The target is photoactive yellow protein.

Target sequence: MEMIKFGQDDIENAMADMGDAQIDDLAFGAIQLDETGTILAYNAAEGELTGRSPQDVIGKNFFKDIAPCTDTEEFGGRFREGVANGDLNAMFEYVFDYQMQPTKVKVHMKRAITGDSYWIFVKRV

Starting nanobody, numbered sequentially along the chain: QVQLVESGGGLVQPGRSLRLSCAASGYTVSRRVMAWYRQAPGKQRELVASITSDGRTKYADSVKGRFTISRDNGKNTVYLQMNSLKPEDTAVYYCNVIGSPYWGQGTQVTVSS

The predicted pose of the binder on its target:
């Protein structure tokens, strides 16, 4: 049974208490970005979803290097607007398709408690 | 439990070298952007150096060419080699996982003639 649920209201507080093993145990993808989209964390569930190894993506840019299909108004635009406003909390559906089988997902974007980083949570629909 | 433990600080004369170590628990250093920060009395904490999982590094302008960040994935440890130390480098040095709220206790570096 999962301790943390996709989309829960206080997910950013729950994430702050977790080390890498706990984040890898989540049943959904978790990506942490800085304000420019640099990948700070990338869990095992996201790696299984996208076919990418977590250690190969850390420090690369999510929108430019790893998931250019997300550099759109609907995904990247929401992220950048939320960063600019200091108020990122968005939930929507999207299709990931860059160098992977097209996969429909539900996305939850949430500002992390550090204030200068941002979570992207992903589950298959 | 997440833990970061810095060591290797000390009192040294200008021009000398020190090597700082950061032992990490709960984080895998090869899967994170690891960083060194420093904080001098009365100043804000500032980024000194960072290293990505694929080994790309960044440095503050004030330390470029003198400091080198590195890591040993087998020991889950990050290092800061500090050469040509100056009085202006005097500070408490902290390691941190970028994006994490956890900080170690830091290690004091004092450069004084």
């Amino acid at each position: 049974m999962e301790m943390i649920k996709f989309g829960q209201d206080d997910i950013e507080n729950a994430m702050a208490d977790m080390g890498d093993a706990q984040i890898d145990d989540l049943a959904f993808g978790a990506i942490q970005l800085d304000e420019t989209g640099t990948i700070l964390a990338y869990n095992a569930a996201e790696g299984e979803l996208t076919g990418r190894s977590p250690q190969d993506v850390i420090g690369k840019n999510f929108f430019k290097d790893i998931a250019p299909c997300t550099d759109t108004e609907e995904f990247g635009g929401r992220f950048r607007e939320g960063v600019a406003n200091g108020d990122l909390n968005a939930m929507f559906e999207y299709v990931f398709d860059y160098q992977m089988q097209p996969t429909k997902v539900k996305v939850h974007m949430k500002r992390a408690i550090t204030g200068d980083s941002y979570w992207i949570f992903v589950k298959r629909v | 439990q997440v833990q970061l433990v810095e060591s290797g600080g000390g009192l040294v004369q200008p021009g000398r070298s020190l090597r700082l170590s950061c032992a990490a628990s709960g984080y895998t250093v090869s899967r994170r952007v690891m960083a060194w920060y420093r904080q001098a009395p009365g100043k804000q904490r500032e980024l000194v150096a960072s290293i990505t999982s694929d080994g790309r590094t960044k440095y503050a302008d004030s330390v470029k060419g003198r400091f080198t960040i590195s890591r040993d994935n087998g020991k889950n440890t990050v290092y800061l080699q500090m050469n040509s130390l100056k009085p202006e480098d005097t500070a408490v040095y902290y390691c941190n996982v970028i994006g994490s709220p956890y900080w170690g206790q830091g290690t004091q570096v004092t450069v004084s003639s």

All structures and changes in binding described here are predictions, not measurements.

## Round 1: R32G

For R32G, the predicted verdict is a large loss. The nanobody's R32, in CDR1, forms a salt bridge with D20 on a target helix, and with glycine no convincing complex emerges. Losing the charge pair is a likely cause, though glycine may also loosen the loop.

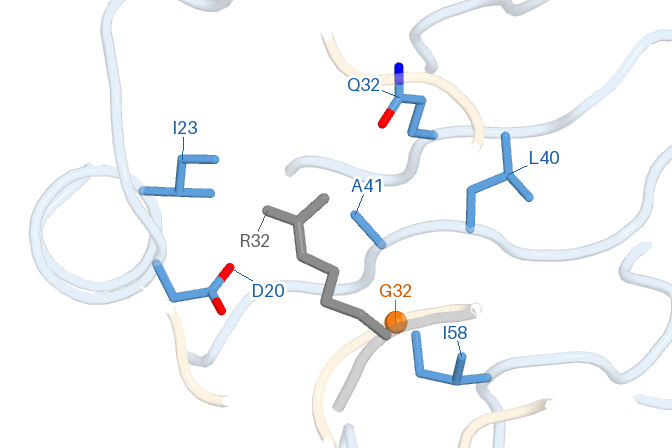
R32G overlaid on the earlier pose near target D20 and I23, with the old side chain gray, the new one orange and target residues blue. In every panel, a dashed line is a polar contact in that particular model; the description keeps to bonds found in a majority of the models.

## Round 2: I98F/P101M

Against the target, the I98F/P101M form is predicted to perform far worse than the working design, which is still the starting sequence. In CDR3, I98 rests against target L40, and P101 against target I113 and T114. The replacements are hydrophobic too, yet the model finds no reliable pose. Shape may matter here, but neither edit can be blamed individually.

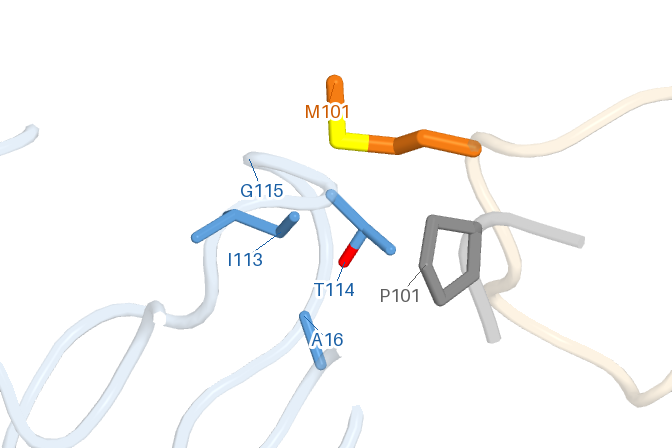
P101M overlaid on the earlier pose near target I113 and T114.

## Round 3: R31W

R31W produces much looser predicted binding than the working design. R31, in CDR1, makes a salt bridge with target D24 and a hydrogen bond to the backbone of target Y42. Tryptophan cannot pair with the charge, and its broad ring may be hard to accommodate. The variant has no dependable binding pose.

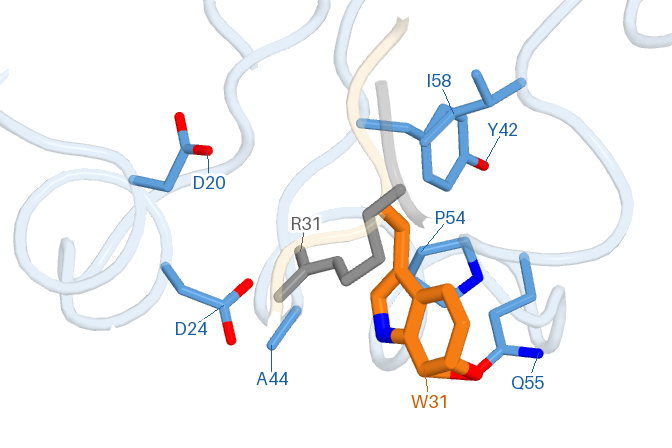
R31W near target D24, Y42, P54 and Q55.

## Round 4: P101F

The P101F change seems to hurt predicted binding badly. Proline sits against the target loop carrying I113 and T114, while phenylalanine leaves the docking uncertain. Proline's compact ring also restrains the backbone, so the edit may both crowd the contact and relax CDR3.

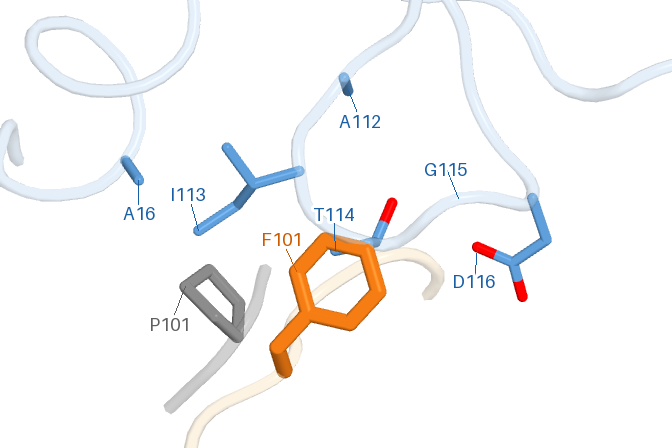
P101F overlaid on the earlier pose near target I113 and T114.

## Round 5: R31Y/I98P

The binder with R31Y/I98P should bind far less avidly than the working design, according to the prediction. It gives up the arginine that pairs with target D24 and the isoleucine that meets target L40, and no clear pose remains. An aromatic ring at 31 or a proline-constrained backbone at 98 could each be responsible.

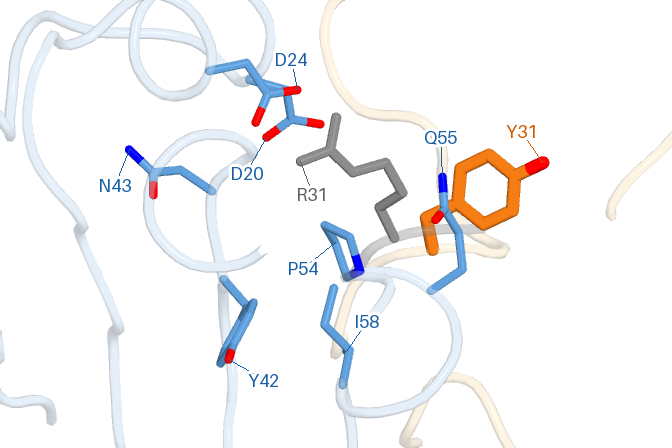
R31Y near target D24, Y42, P54 and Q55.

## Round 6: R31I/R56S

What is modeled here is R31I/R56S, and it appears to enhance binding. Position 31 trades its polar contacts with target D24 and Y42 for packing against P54 and Q55 on a target helix. In CDR2, R56 had a hydrogen bond to the backbone of target G59, whereas serine makes no lasting contact.

A compact hydrophobic contact may be worth more than exposed polar ones, which compete with water, though the credit belongs to the pair. Both edits enter the working design.

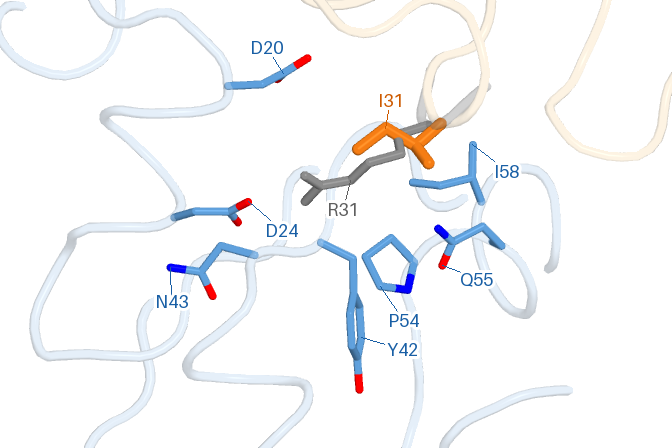
R31I near target D24, Y42, P54 and Q55.

## Round 7: T52I

For T52I, the predicted verdict is a gain. In the working design, T52 in CDR2 has no consistent contact with the target, but isoleucine packs against target G59. Glycine leaves its backbone accessible, and a slightly longer, nonpolar side chain plausibly covers it better. The working design now carries R31I/T52I/R56S.

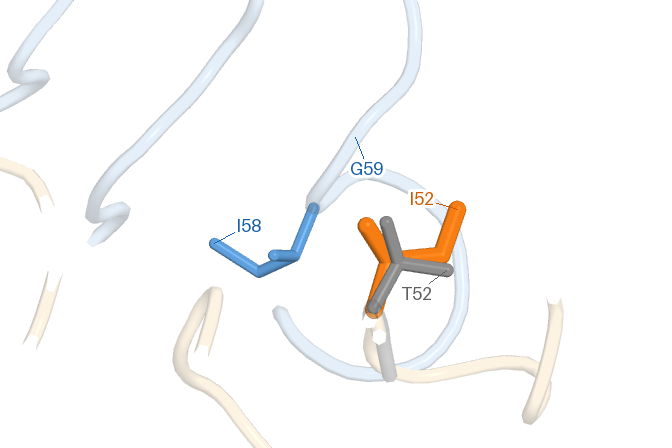
T52I beside target I58 and G59.

## Round 8: Y27K

Against the target, the Y27K form is predicted to perform far worse than the working design. Y27, in CDR1, only grazes target D20, yet with lysine the model cannot settle on a complex. That faint contact does not explain the loss. The ring may instead support the shape of CDR1, whose G26 and T28 hydrogen-bond to target D20 through their backbones.

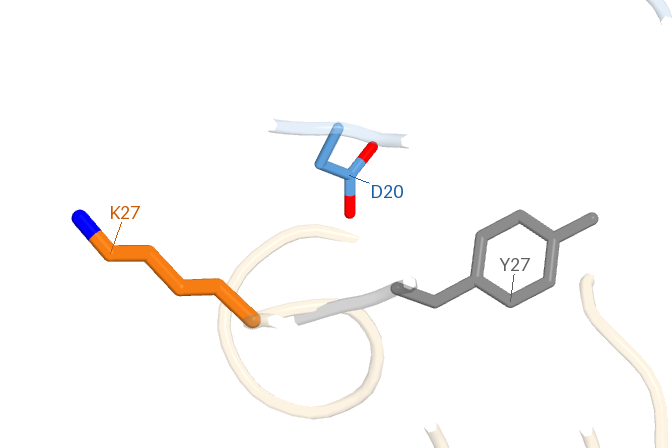
Y27K overlaid on the earlier pose near target D20.

## Round 9: I31L/I52W

I31L/I52W produces much looser predicted binding than the working design. Leucine keeps the contact with target Q55 but loses P54, while tryptophan touches target T38 as well as G59. The neighboring binder residue S53 loses both its packing and its hydrogen bond with target Q55. The larger ring may displace CDR2, although the leucine could also contribute.

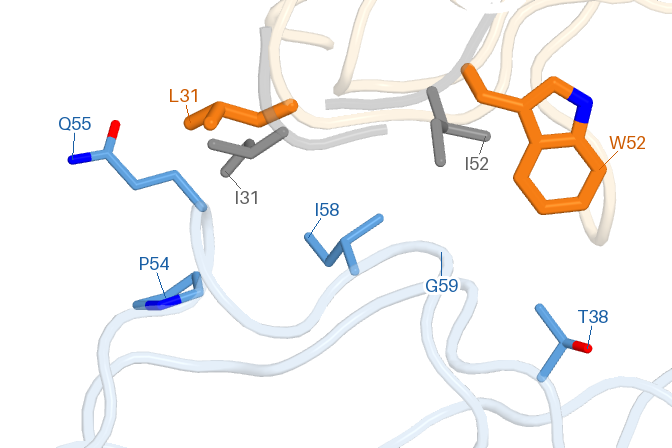
I31L/I52W near target T38, P54, Q55 and G59.

## Round 10: G99N

The G99N change seems to hurt predicted binding severely. The backbone of G99, in CDR3, hydrogen-bonds to Q32 on a target strand, and with asparagine there is no credible pose. This close approach may leave no room for a side chain, or may need a backbone shape that glycine adopts most easily.

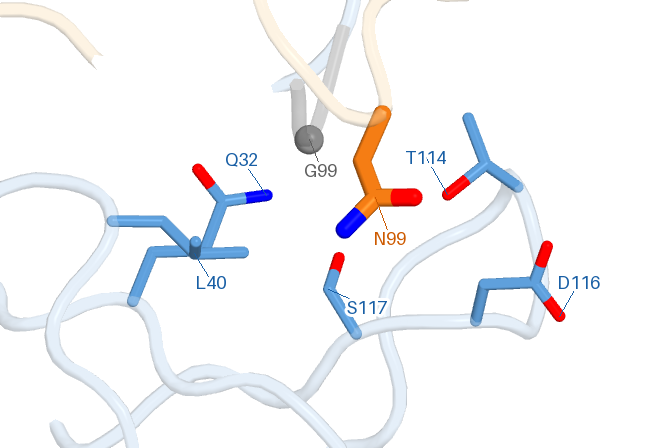
G99N near target Q32, L40 and T114.

## Round 11: T28D/P101F

The binder with T28D/P101F is expected to bind far less avidly than the working design. T28 had a backbone hydrogen bond to target D20 and P101 lay against target I113 and T114, but the variant does not dock convincingly. Aspartate could repel target D20. However, P101F was already damaging alone, so this says little about T28D.

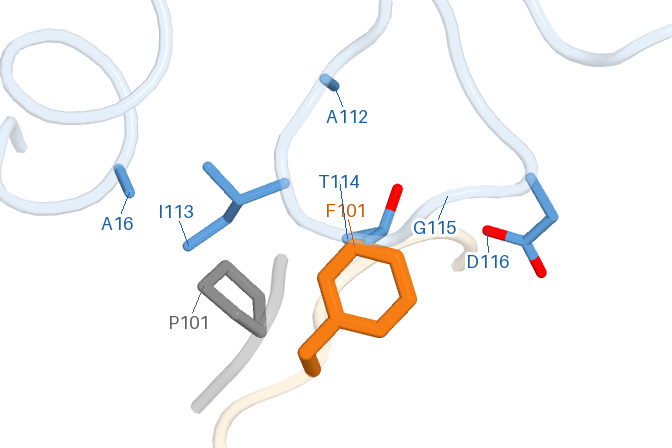
P101F overlaid on the earlier pose near target I113 and T114.

## Round 12: S53D/I98M

What is modeled here is S53D/I98M, and it appears to impair binding greatly. S53 packs against target Q55 and I58 and hydrogen-bonds to both backbones, while aspartate keeps only the packing on Q55. Methionine still reaches target L40, and binder P101 gains a contact with target A16. The missing hydrogen bonds are the likeliest cause, though two edits are in play.

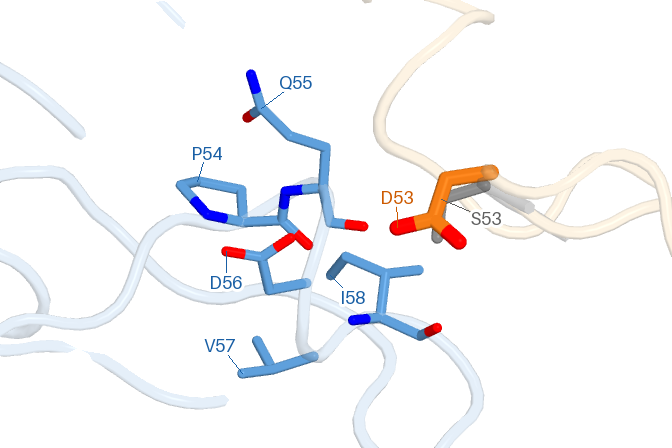
S53D near target Q55, D56 and I58.

## Round 13: I31R/S100T

For I31R/S100T, the predicted verdict is a loss. Arginine recovers its bonds to target D24 and Y42 in place of the packing on P54 and Q55. At 100, threonine only brushes target T114, as serine did. Elsewhere, binder Y102 gains a hydrogen bond to the backbone of target A16, and P101 loses touch with target I113. This fits a preference for isoleucine at 31, but S100T may share the blame.

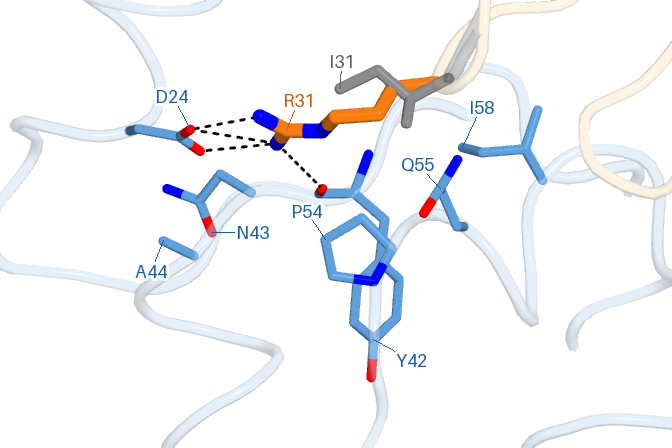
I31R near target D24, Y42, P54 and Q55.

## Round 14: Y27S/S53T

Against the target, the Y27S/S53T form is predicted to perform far worse than the working design, with no trustworthy pose. Serine removes the ring near target D20, as lysine did in round 8. Threonine keeps a hydroxyl at 53, but its extra methyl may crowd target Q55 and I58. Either edit could account for the result.

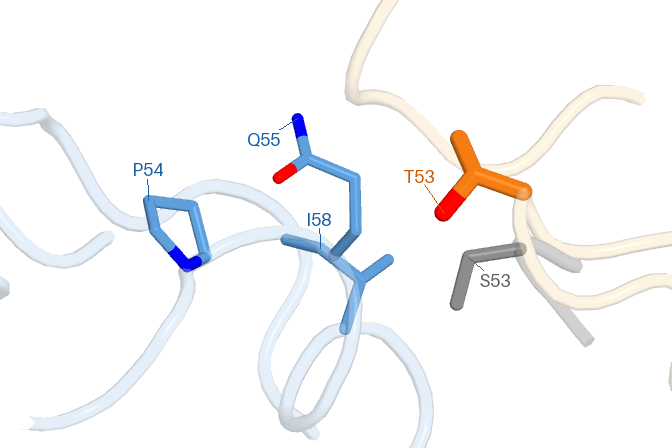
S53T near target P54, Q55 and I58.

## Round 15: I31L/G99Q

I31L/G99Q produces much looser predicted binding than the working design. The model cannot place the binder reliably, so neither the packing on target P54 and Q55 nor the hydrogen bond to target Q32 can be traced. Given round 10, a side chain at 99 is the natural suspect, though the leucine is not cleared.

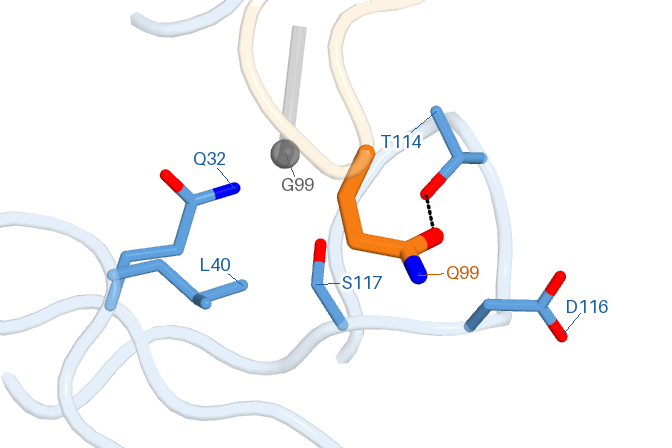
G99Q near target Q32, L40 and T114.

## Round 16: S53D

The S53D change seems to hurt predicted binding sharply, even without I98M. Aspartate touches target I58 but again loses both hydrogen bonds to the target backbone. Binder I31 also slips off target P54, while P101 picks up target A16. Serine's hydroxyl can donate a hydrogen bond and a charged aspartate cannot, which probably makes it a poor match for this stretch of backbone.

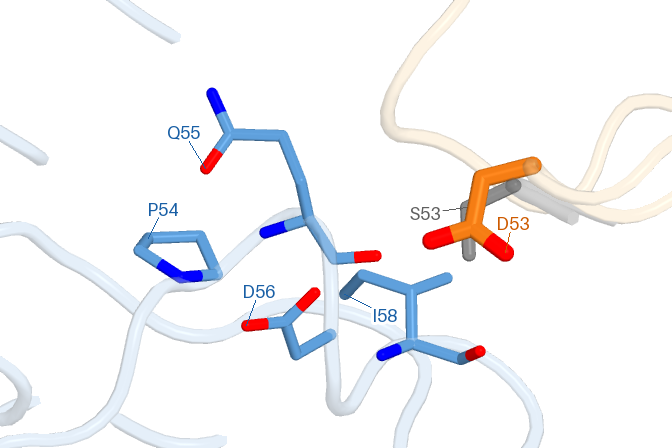
S53D near target Q55, D56 and I58.

## Round 17: I31W/I52P

The binder with I31W/I52P is expected to bind far less avidly than the working design. The isoleucines that covered target P54, Q55 and G59 are gone, and no well-defined complex forms. Tryptophan at 31 also fared poorly in round 3, and proline may distort CDR2, but their effects cannot be separated here.

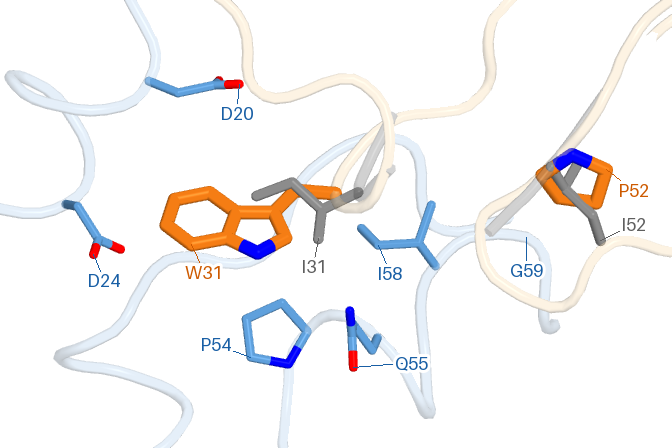
I31W/I52P near target P54, Q55, I58 and G59.

## Round 18: R32A/I98L

What is modeled here is R32A/I98L, and it appears to impair binding heavily, leaving the pose unresolved. Alanine cannot form the salt bridge with target D20, and leucine reshapes the side chain facing target L40. The echo of round 1 points toward the missing arginine, without ruling out I98L.

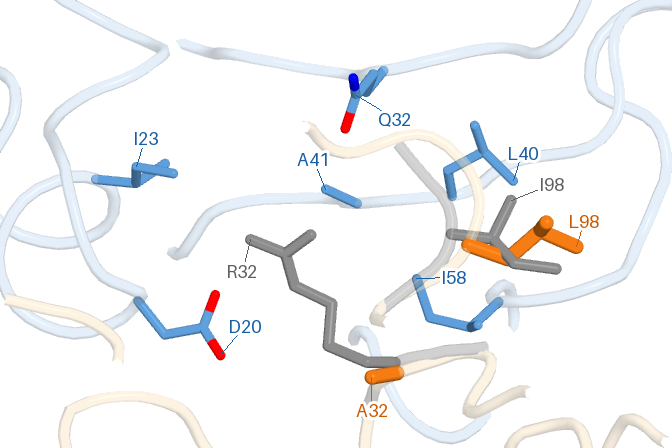
R32A/I98L overlaid on the earlier pose near target D20, L40 and A41.

## What the target wants

The best design carries R31I/T52I/R56S. It is predicted to bind far better than the starting nanobody, with moderate confidence in the modeled interface.

Final sequence: QVQLVESGGGLVQPGRSLRLSCAASGYTVSIRVMAWYRQAPGKQRELVASIISDGSTKYADSVKGRFTISRDNGKNTVYLQMNSLKPEDTAVYYCNVIGSPYWGQGTQVTVSS

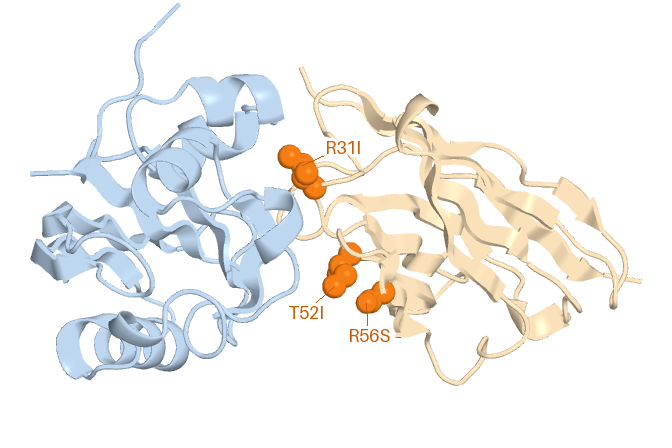
The final complex, with the target pale blue, the binder pale orange and the side chains that differ from the start as orange spheres.

The predictions favor a CDR1 anchored on target D20, through arginine at 32 and the backbones of G26 and T28, with tyrosine kept at 27. Around target P54, Q55, I58 and G59, they favor isoleucine at 31 and 52 and a small hydrogen-bond donor, serine, at 53. Serine at 56 is compatible with this arrangement, though never tested alone.

In CDR3, they favor glycine at 99 by target Q32 and proline at 101 against target I113 and T114. Binder I98 joins V33 on target L40, although its replacements were only tried alongside other edits, and binder Y102 hydrogen-bonds to target D17.

The predictions argue against aromatic bulk at 31 or 101, and possibly at 52, against aspartate at 53, and against adding a side chain at 99 or removing the arginine at 32.